Editing a nanobody against a Stenotrophomonas DUF2004 protein

A tyrosine on one strand of the target, a DUF2004 domain-containing protein from Stenotrophomonas, marked the spot where the CDR2 and CDR3 loops of a 125-residue nanobody both made contact.

Target: MELTRIRGEETWEAESVPVGDRTVAVYFRTSGSQLPSEAQIGFLQDTTRDVEAAFQKAASVLAPAYEEIHGPLTTSLREKFQLSGIEVPLDGNPTRPWMLQFETLSGRYALFTVYFQDGAAVDVQHDS

Starting nanobody: DVQLVESGGGLVQPGGSLRLSCAASGFTFNKYVMGWFRQAPGKEREFIGAINVGGKVTYYADSEQGRFTISRDNSKNTLYLQMNSLRPEDTAVYYCAKSKSRYFLKTSPENYDYWGQGTLVTVSS

This is the structural model for those sequences.
């Protein structure tokens, strides 16, 4: 995994992290000039190892956002979206702010960004 | 023509509260992360906090936890900063800033492409 520091942002980026047969953009929020911690690497490994769990965490906001645009969800979210981005929270702590990004698998391209805070999905942003 | 106009600054006693507003125009306000910064005399511009496009997620500088609250009203194209328990060291010019990012809560000034003129807050007895 090749890391690039975004200077002045207390953030490291990995542009193409392999997840299954695709790649995911990963952003590590850090403190000062510190490299991503072991806890943050563990968070990333857990998230990419169990992508279904990532979808389940996002479902409370992602599913309604999909349905508002496309009508009732007749199959799983995994059949409608691919995971495309992860912001890993400071210290790997899921109660701190973090996000997941999902791209639509078919039809017109759209990006859905799911925000987490205080251990729960709290917002979703749709861009098409 | 992006414009950000801060208001609500002034003189306040230590321990007091103040609410700053930032009126935004010339861009699609609800599509961008917004931030608050401040600059005290002789110091570099300091990040206070940022808020996501939906207004539900905030990120604050560690030094400002608990005293300041950022909010936005996308129907009025307005960003707010509520400041409580003010101290003399909070004396600074306060700036509203538009992030280049639509998603990330950026902390560095270089990630903000448009800035207001600033509003002065003076905390003194």
């Amino acid at each position: 995994m090749e890391l690039t520091r975004i200077r002045g942002e207390e953030t490291w980026e990995a542009e193409s992290v392999p997840v299954g047969d695709r790649t995911v953009a990963v952003y590590f929020r850090t403190s000062g000039s510190q490299l991503p911690s072991e806890a943050q690497i563990g968070f990333l490994q857990d998230t990419t190892r169990d992508v279904e769990a990532a979808f389940q965490k996002a479902a409370s906001v992602l599913a309604p956002a999909y349905e508002e645009i496309h009508g009732p969800l007749t199959t799983s979210l995994r059949e409608k979206f691919q995971l495309s981005g992860i912001e890993v929270p400071l210290d790997g702590n899921p109660t701190r702010p973090w996000m997941l990004q999902f791209e639509t698998l078919s039809g017109r391209y759209a990006l859905f960004t799911v925000y987490f805070q205080d251990g729960a999905a709290v917002d979703v942003q749709h861009d098409s | 023509d992006v414009q950000l106009v801060e208001s609500g600054g002034g003189l306040v006693q230590p321990g007091g509260s103040l609410r700053l507003s930032c009126a935004a125009s010339g861009f699609t306000f609800n599509k961008y992360v917004m931030g608050w910064f401040r600059q005290a005399p002789g110091k570099e511009r300091e990040f206070i906090g940022a808020i996501n496009v939906g207004g539900k997620v905030t990120y604050y500088a560690d030094s400002e936890q608990g005293r300041f609250t950022i909010s936005r009203d996308n129907s009025k194209n307005t960003l707010y900063l509520q400041m409580n328990s003010l101290r003399p060291e909070d004396t600074a010019v306060y700036y509203c800033a538009k992030s280049k990012s639509r998603y990330f809560l950026k902390t560095s000034p270089e990630n903000y492409d448009y800035w207001g003129q600033g509003t002065l807050v003076t905390v003194s007895s």

All structures and effects described here were predicted by computation, and none was tested experimentally. Numbering ran sequentially along each chain, with no antibody scheme applied. A script chose the binder edits and applied them to the running best.

Step 1 made G54H and T58Q in CDR2. Gly54 had grazed target Asp123, and Thr58 had a backbone hydrogen bond to target Gln117. When introduced into this binder, the edits severely impaired predicted binding. No reliable pose emerged, so crowding by the larger side chains was only a guess, and neither edit could be singled out.

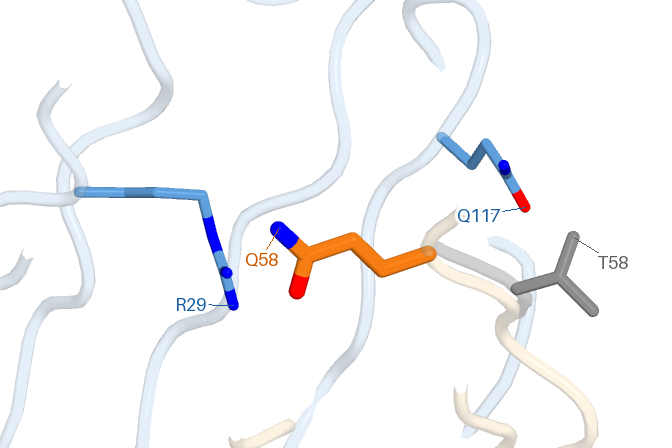
T58Q laid onto the earlier pose near target Arg29 and Gln117, with the old side chain gray, the new one orange and target residues blue. Only one of the repeated predictions is pictured each time, with dashes for its possible hydrogen bonds; the text follows the consensus of the predictions, so the two can differ.

Step 2 made S101D in CDR3, where the serine had no lasting contact with the target. With S101D in place, predicted binding rose, and the edit was kept. The aspartate made no steady contact either, leaving the gain unexplained.

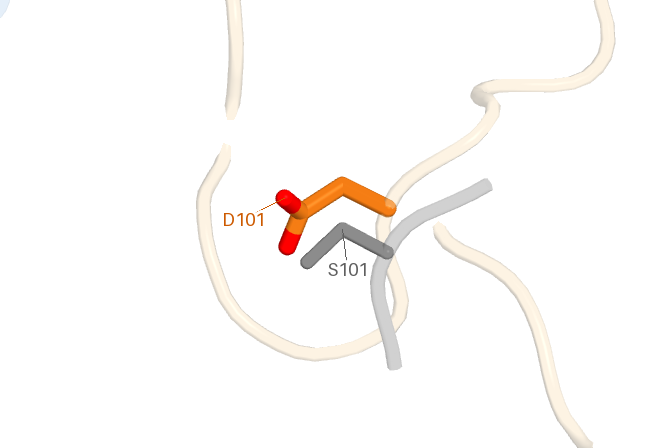
S101D, with no target residue close enough to draw.

Step 3 made Y103N and F104N in CDR3. Tyr103 had rested against target Met99, Leu111, Thr113, Gln125 and Asp127, with a hydrogen bond to Asp127 and a backbone bond to target Tyr115. Phe104 had covered target Tyr27, Glu87 and Met99. Once edited, the binder was expected to grip far more loosely than the running best. It could not be placed with confidence, probably because small, polar asparagines could not replace aromatic rings on this partly hydrophobic surface.

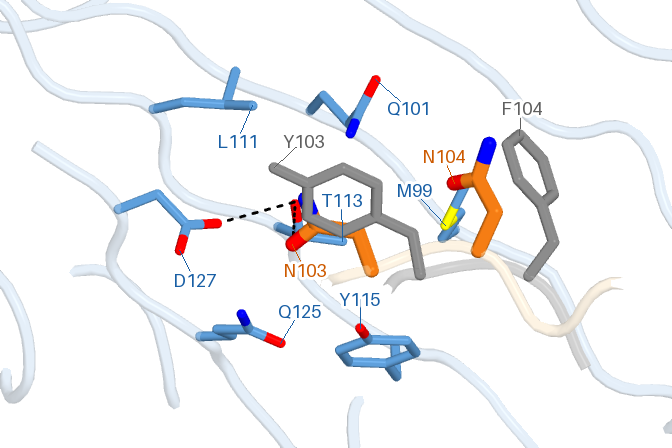
Y103N and F104N with target Met99, Gln101, Leu111, Thr113, Tyr115, Gln125 and Asp127.

Step 4 made R102K and N111Q in CDR3. Arg102 had formed a salt bridge with target Asp127 and a backbone hydrogen bond to target Gln125, while Asn111 bonded to the backbone of target Gly8. This binder was a stronger predicted hit than the running best, and both edits were carried forward. Lys102 kept the backbone bond without the salt bridge, and Gln111 bonded to the backbone of target Arg7. The bridge thus seemed dispensable. Glutamine's longer reach may have helped, though neither edit was tried alone.

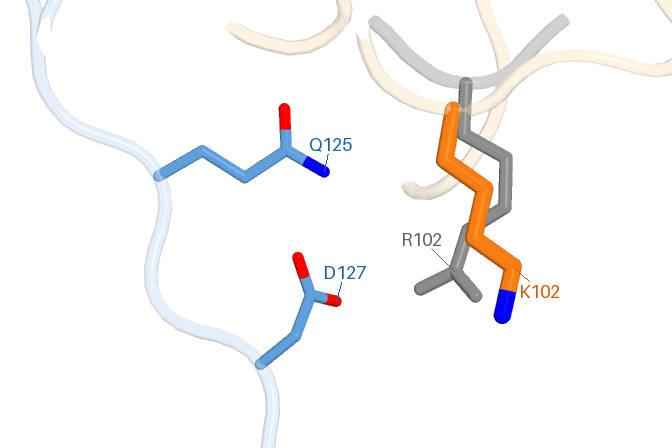
R102K beside target Gln125 and Asp127.

Step 5 made Y59F in CDR2 and L105I in CDR3. Tyr59 had leaned on target Arg29 and Pro97, and Leu105 had a backbone hydrogen bond to that arginine. The pair was predicted to leave the binder binding less tightly and was dropped. Ile105 kept its bond, but Phe59 touched only Arg29. Elsewhere, binder Asp62 lost its salt bridge to target Arg96, Lys102 its bond to target Gln125, and Tyr103 its contact with target Met99. Either the missing hydroxyl or isoleucine's branching may have shifted the fit.

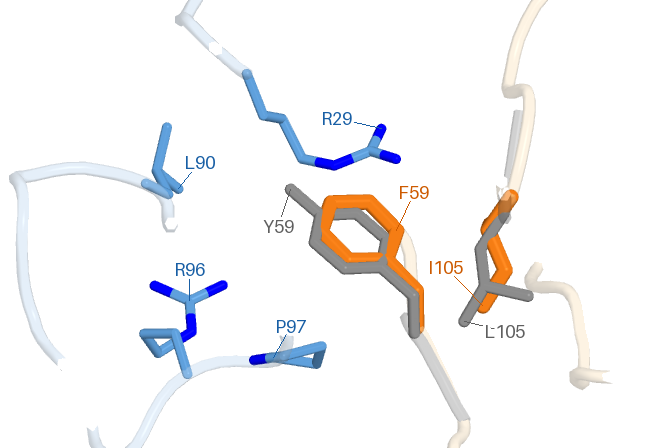
Y59F and L105I with target Arg29, Leu90, Arg96 and Pro97.

Step 6 made Y59D, replacing the same tyrosine beside target Arg29 and Pro97. Built from the running best, the variant was modelled as neither stronger nor weaker, and was not adopted. Asp59 still touched Pro97 and formed salt bridges with target Arg29 and Arg96, while binder Thr107 gained a hydrogen bond to target Glu10. Charge pairing plausibly made up for the lost ring.

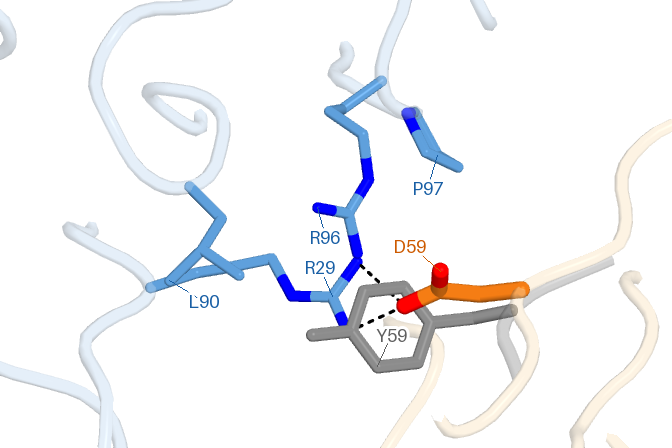
Y59D with target Arg29, Leu90, Arg96 and Pro97.

Step 7 made V57T in CDR2, where the valine had sat against target Tyr115. When introduced, this edit greatly impaired predicted binding. No dependable pose remained. Since threonine nearly matches valine in shape, the likely cost was putting a hydroxyl where a methyl group suited the aromatic neighbour.

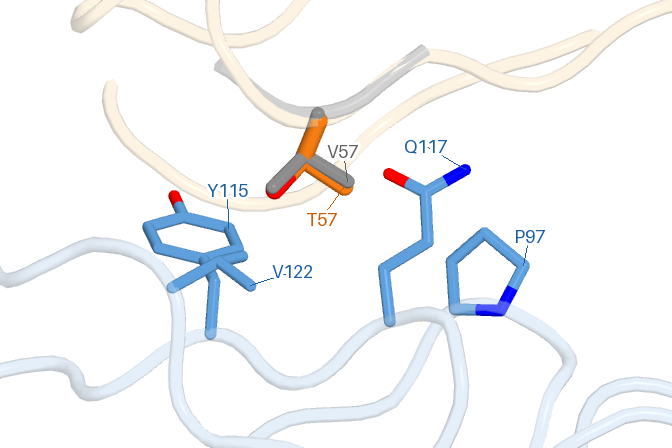
V57T laid onto the earlier pose near target Pro97, Tyr115, Gln117 and Val122.

Step 8 made N52I and T58I in CDR2. Asn52 had touched target Tyr115 and hydrogen-bonded to target Asp123, and Thr58 had its backbone bond to target Gln117. With both in place, computed binding fell sharply. Ile52 touched the same partners without the hydrogen bond, and Ile58 only brushed target Pro97 and Gln117. Binder Val57 gained contact with Gln117, while Tyr103 lost target Met99. Nonpolar contact apparently could not repay the lost bonds.

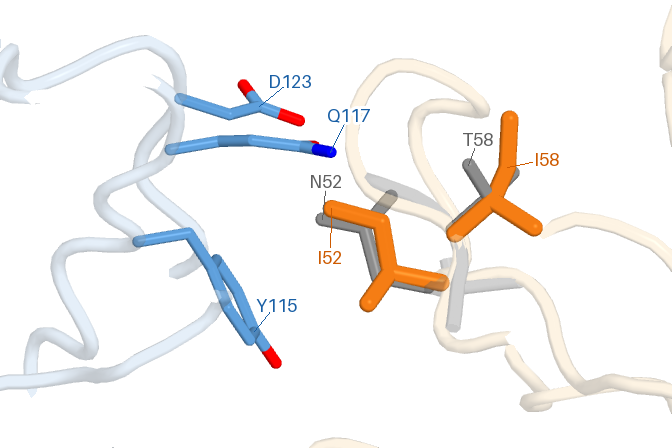
N52I and T58I with target Tyr115, Gln117 and Asp123.

Step 9 made N52S and Y103Q. Both original residues had contacted target Tyr115, with Asn52 bonding to target Asp123 and Tyr103 to target Asp127. Once these edits were made, the modelled grip was far looser than that of the running best. No trustworthy pose was found. Polarity alone seemed insufficient, perhaps because serine lacked the reach or glutamine the broad ring.

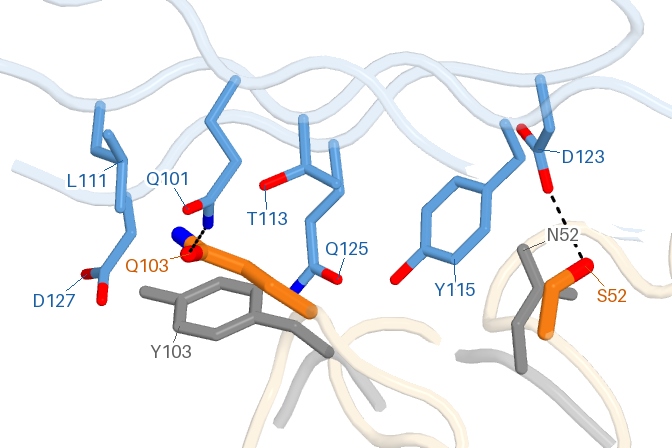
Y103Q and N52S with target Gln101, Leu111, Thr113, Tyr115, Asp123, Gln125 and Asp127.

Step 10 made T58N and E110Q. Thr58 had its backbone bond to target Gln117, and Glu110 in CDR3 had skimmed target Arg7 and Gly8. This binder was a far weaker predicted hit than the running best, and its placement was uncertain. Every replacement of Thr58 had accompanied a large loss, suggesting that threonine supported the local backbone, but each had come with another edit.

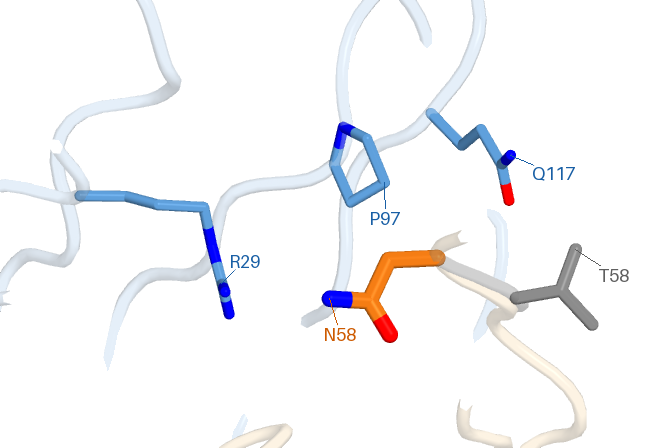
T58N laid onto the earlier pose near target Arg29, Pro97 and Gln117.

Step 11 made N52S and Y103M, again replacing the side chains bonded to target Asp123 and Asp127. By prediction, this left the binder binding far less tightly, with no convincing pose. Methionine is hydrophobic but lacks tyrosine's flat ring and hydroxyl, which may have mattered. The serine shared with step 9 could also have explained both losses.

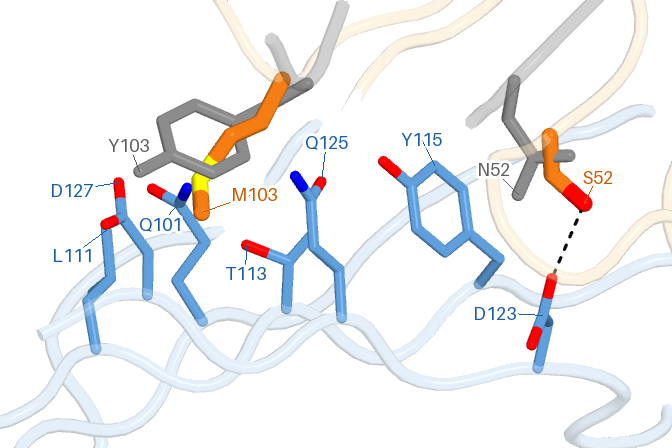
Y103M and N52S with target Gln101, Leu111, Thr113, Tyr115, Asp123, Gln125 and Asp127.

Step 12 made S108F and E110D in CDR3. Ser108 had hydrogen-bonded to the backbone of target Gly8 and nestled against target Glu9 with a backbone bond. Glu110 had only grazed that loop. The variant, built from the running best, was computed to be much the weaker binder. Phe108 lay against target Glu9 and Glu10 without either bond, and Asp110 brushed Gly8. The links from binder Asp62 to target Arg96 and binder Lys102 to target Gln125 also vanished. The bulky ring may have pushed the loops out of register.

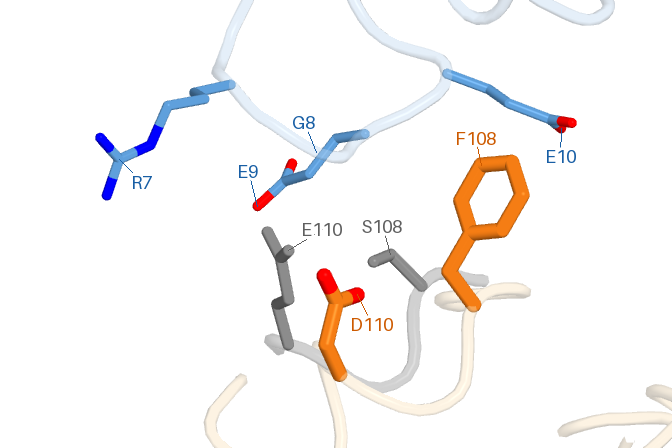
S108F and E110D with target Arg7, Gly8, Glu9 and Glu10.

Step 13 made K56H in CDR2, where the lysine had lain against target Asp123. When introduced, it strongly impaired predicted binding. Yet His56 kept that contact and added a hydrogen bond to Asp123, and binder Ser108 gained packing against target Gly8. The contacts did not explain the loss.

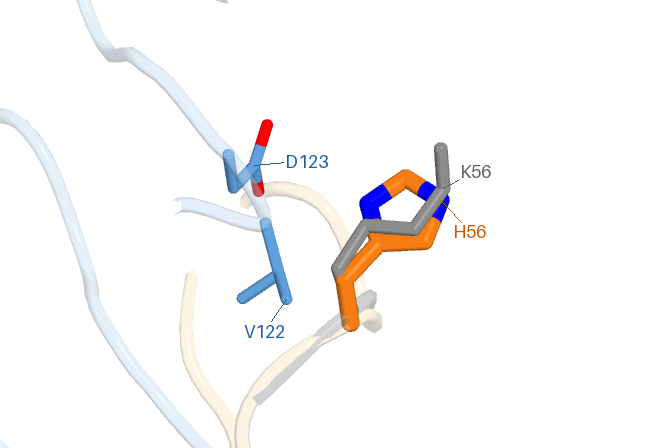
K56H beside target Val122 and Asp123.

Step 14 made Y32F in CDR1 and G54N in CDR2. Tyr32 had no persistent target contact, and Gly54 had scarcely reached target Asp123. With these in place, predicted binding rose, and the variant became the running best. Phe32 still made no steady contact, whereas Asn54 pressed against Asp123 and hydrogen-bonded both to it and to the backbone of target Val124. An amide suited to these polar groups was the likelier cause, although the edits were not separated.

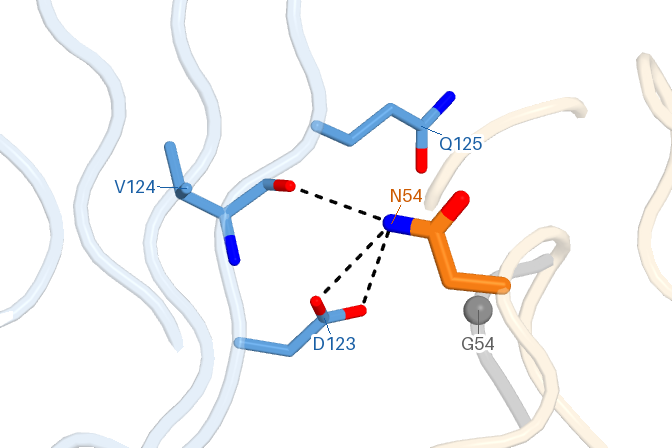
G54N with target Asp123, Val124 and Gln125.

Step 16's numbering aside, the next edits, in step 15, were N52V and T107Q. Asn52 had touched target Tyr115 and bonded to target Asp123, and Thr107 in CDR3 had held target Glu9 through backbone and side-chain hydrogen bonds. This binder was a far weaker predicted hit than the running best and had no reliable pose. Valine could not supply asparagine's hydrogen bond, and glutamine may have been too long to bond as threonine had. Either could have been responsible.

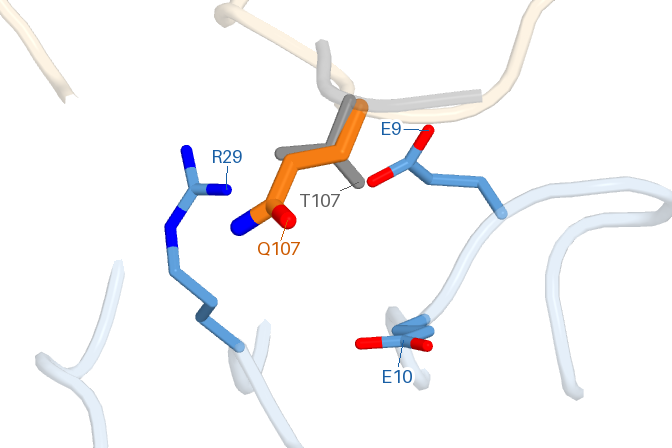
T107Q laid onto the earlier pose near target Glu9, Glu10 and Arg29.

Step 16 made K56V, replacing the lysine beside target Asp123. The edit was expected to leave the binder binding about as tightly, and was not kept. Val56 touched target Val122 as well as Asp123. A positive charge therefore seemed unnecessary here, making charge loss alone a poor explanation for the histidine result.

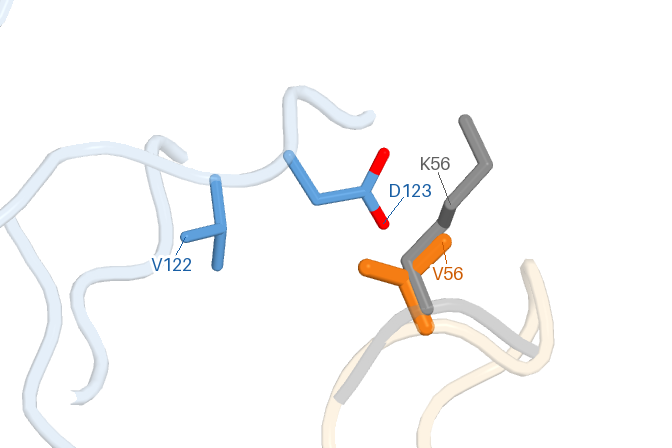
K56V beside target Val122 and Asp123.

The best design overall came from step 14 and carried Y32F, G54N, S101D, R102K and N111Q. It was predicted to bind far better than the start, with a confidently modelled interface.

Final nanobody: DVQLVESGGGLVQPGGSLRLSCAASGFTFNKFVMGWFRQAPGKEREFIGAINVNGKVTYYADSEQGRFTISRDNSKNTLYLQMNSLRPEDTAVYYCAKSKDKYFLKTSPEQYDYWGQGTLVTVSS

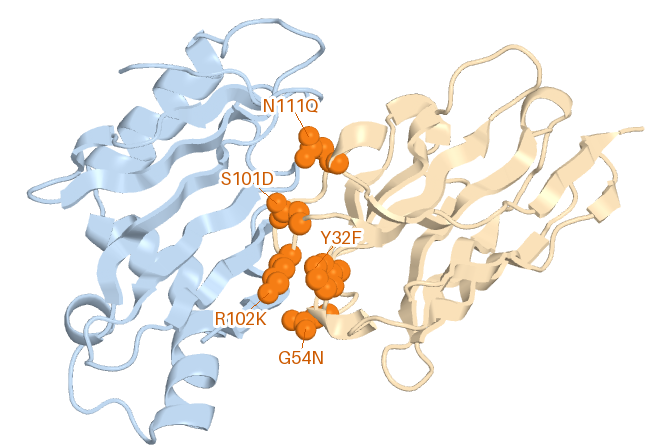
The final complex, with the target pale blue, the binder pale orange and side chains that differ from the start as orange spheres.

In CDR3, the predictions favored aromatic binder residues Tyr103 and Phe104 over the target strands around Met99. They also favored small, polar Thr107 and Ser108, along with Gln111, hydrogen-bonding to the target loop from Arg7 to Glu9. In CDR2, they favored nonpolar Val57 against target Tyr115, the amides of Asn52 and Asn54 at target Asp123, and Thr58 beside target Gln117. Of these preferences, only Val57 rested on a single edit. Binder Asp101 also helped on its own, for no visible reason.

Binder position 59 accepted tyrosine or aspartate near the target's arginines, and position 56 accepted lysine or valine but not histidine. The predictions argued against removing the CDR3 rings, adding polarity at binder position 57, and trading compact hydrogen-bonding residues at the interface for hydrophobic ones.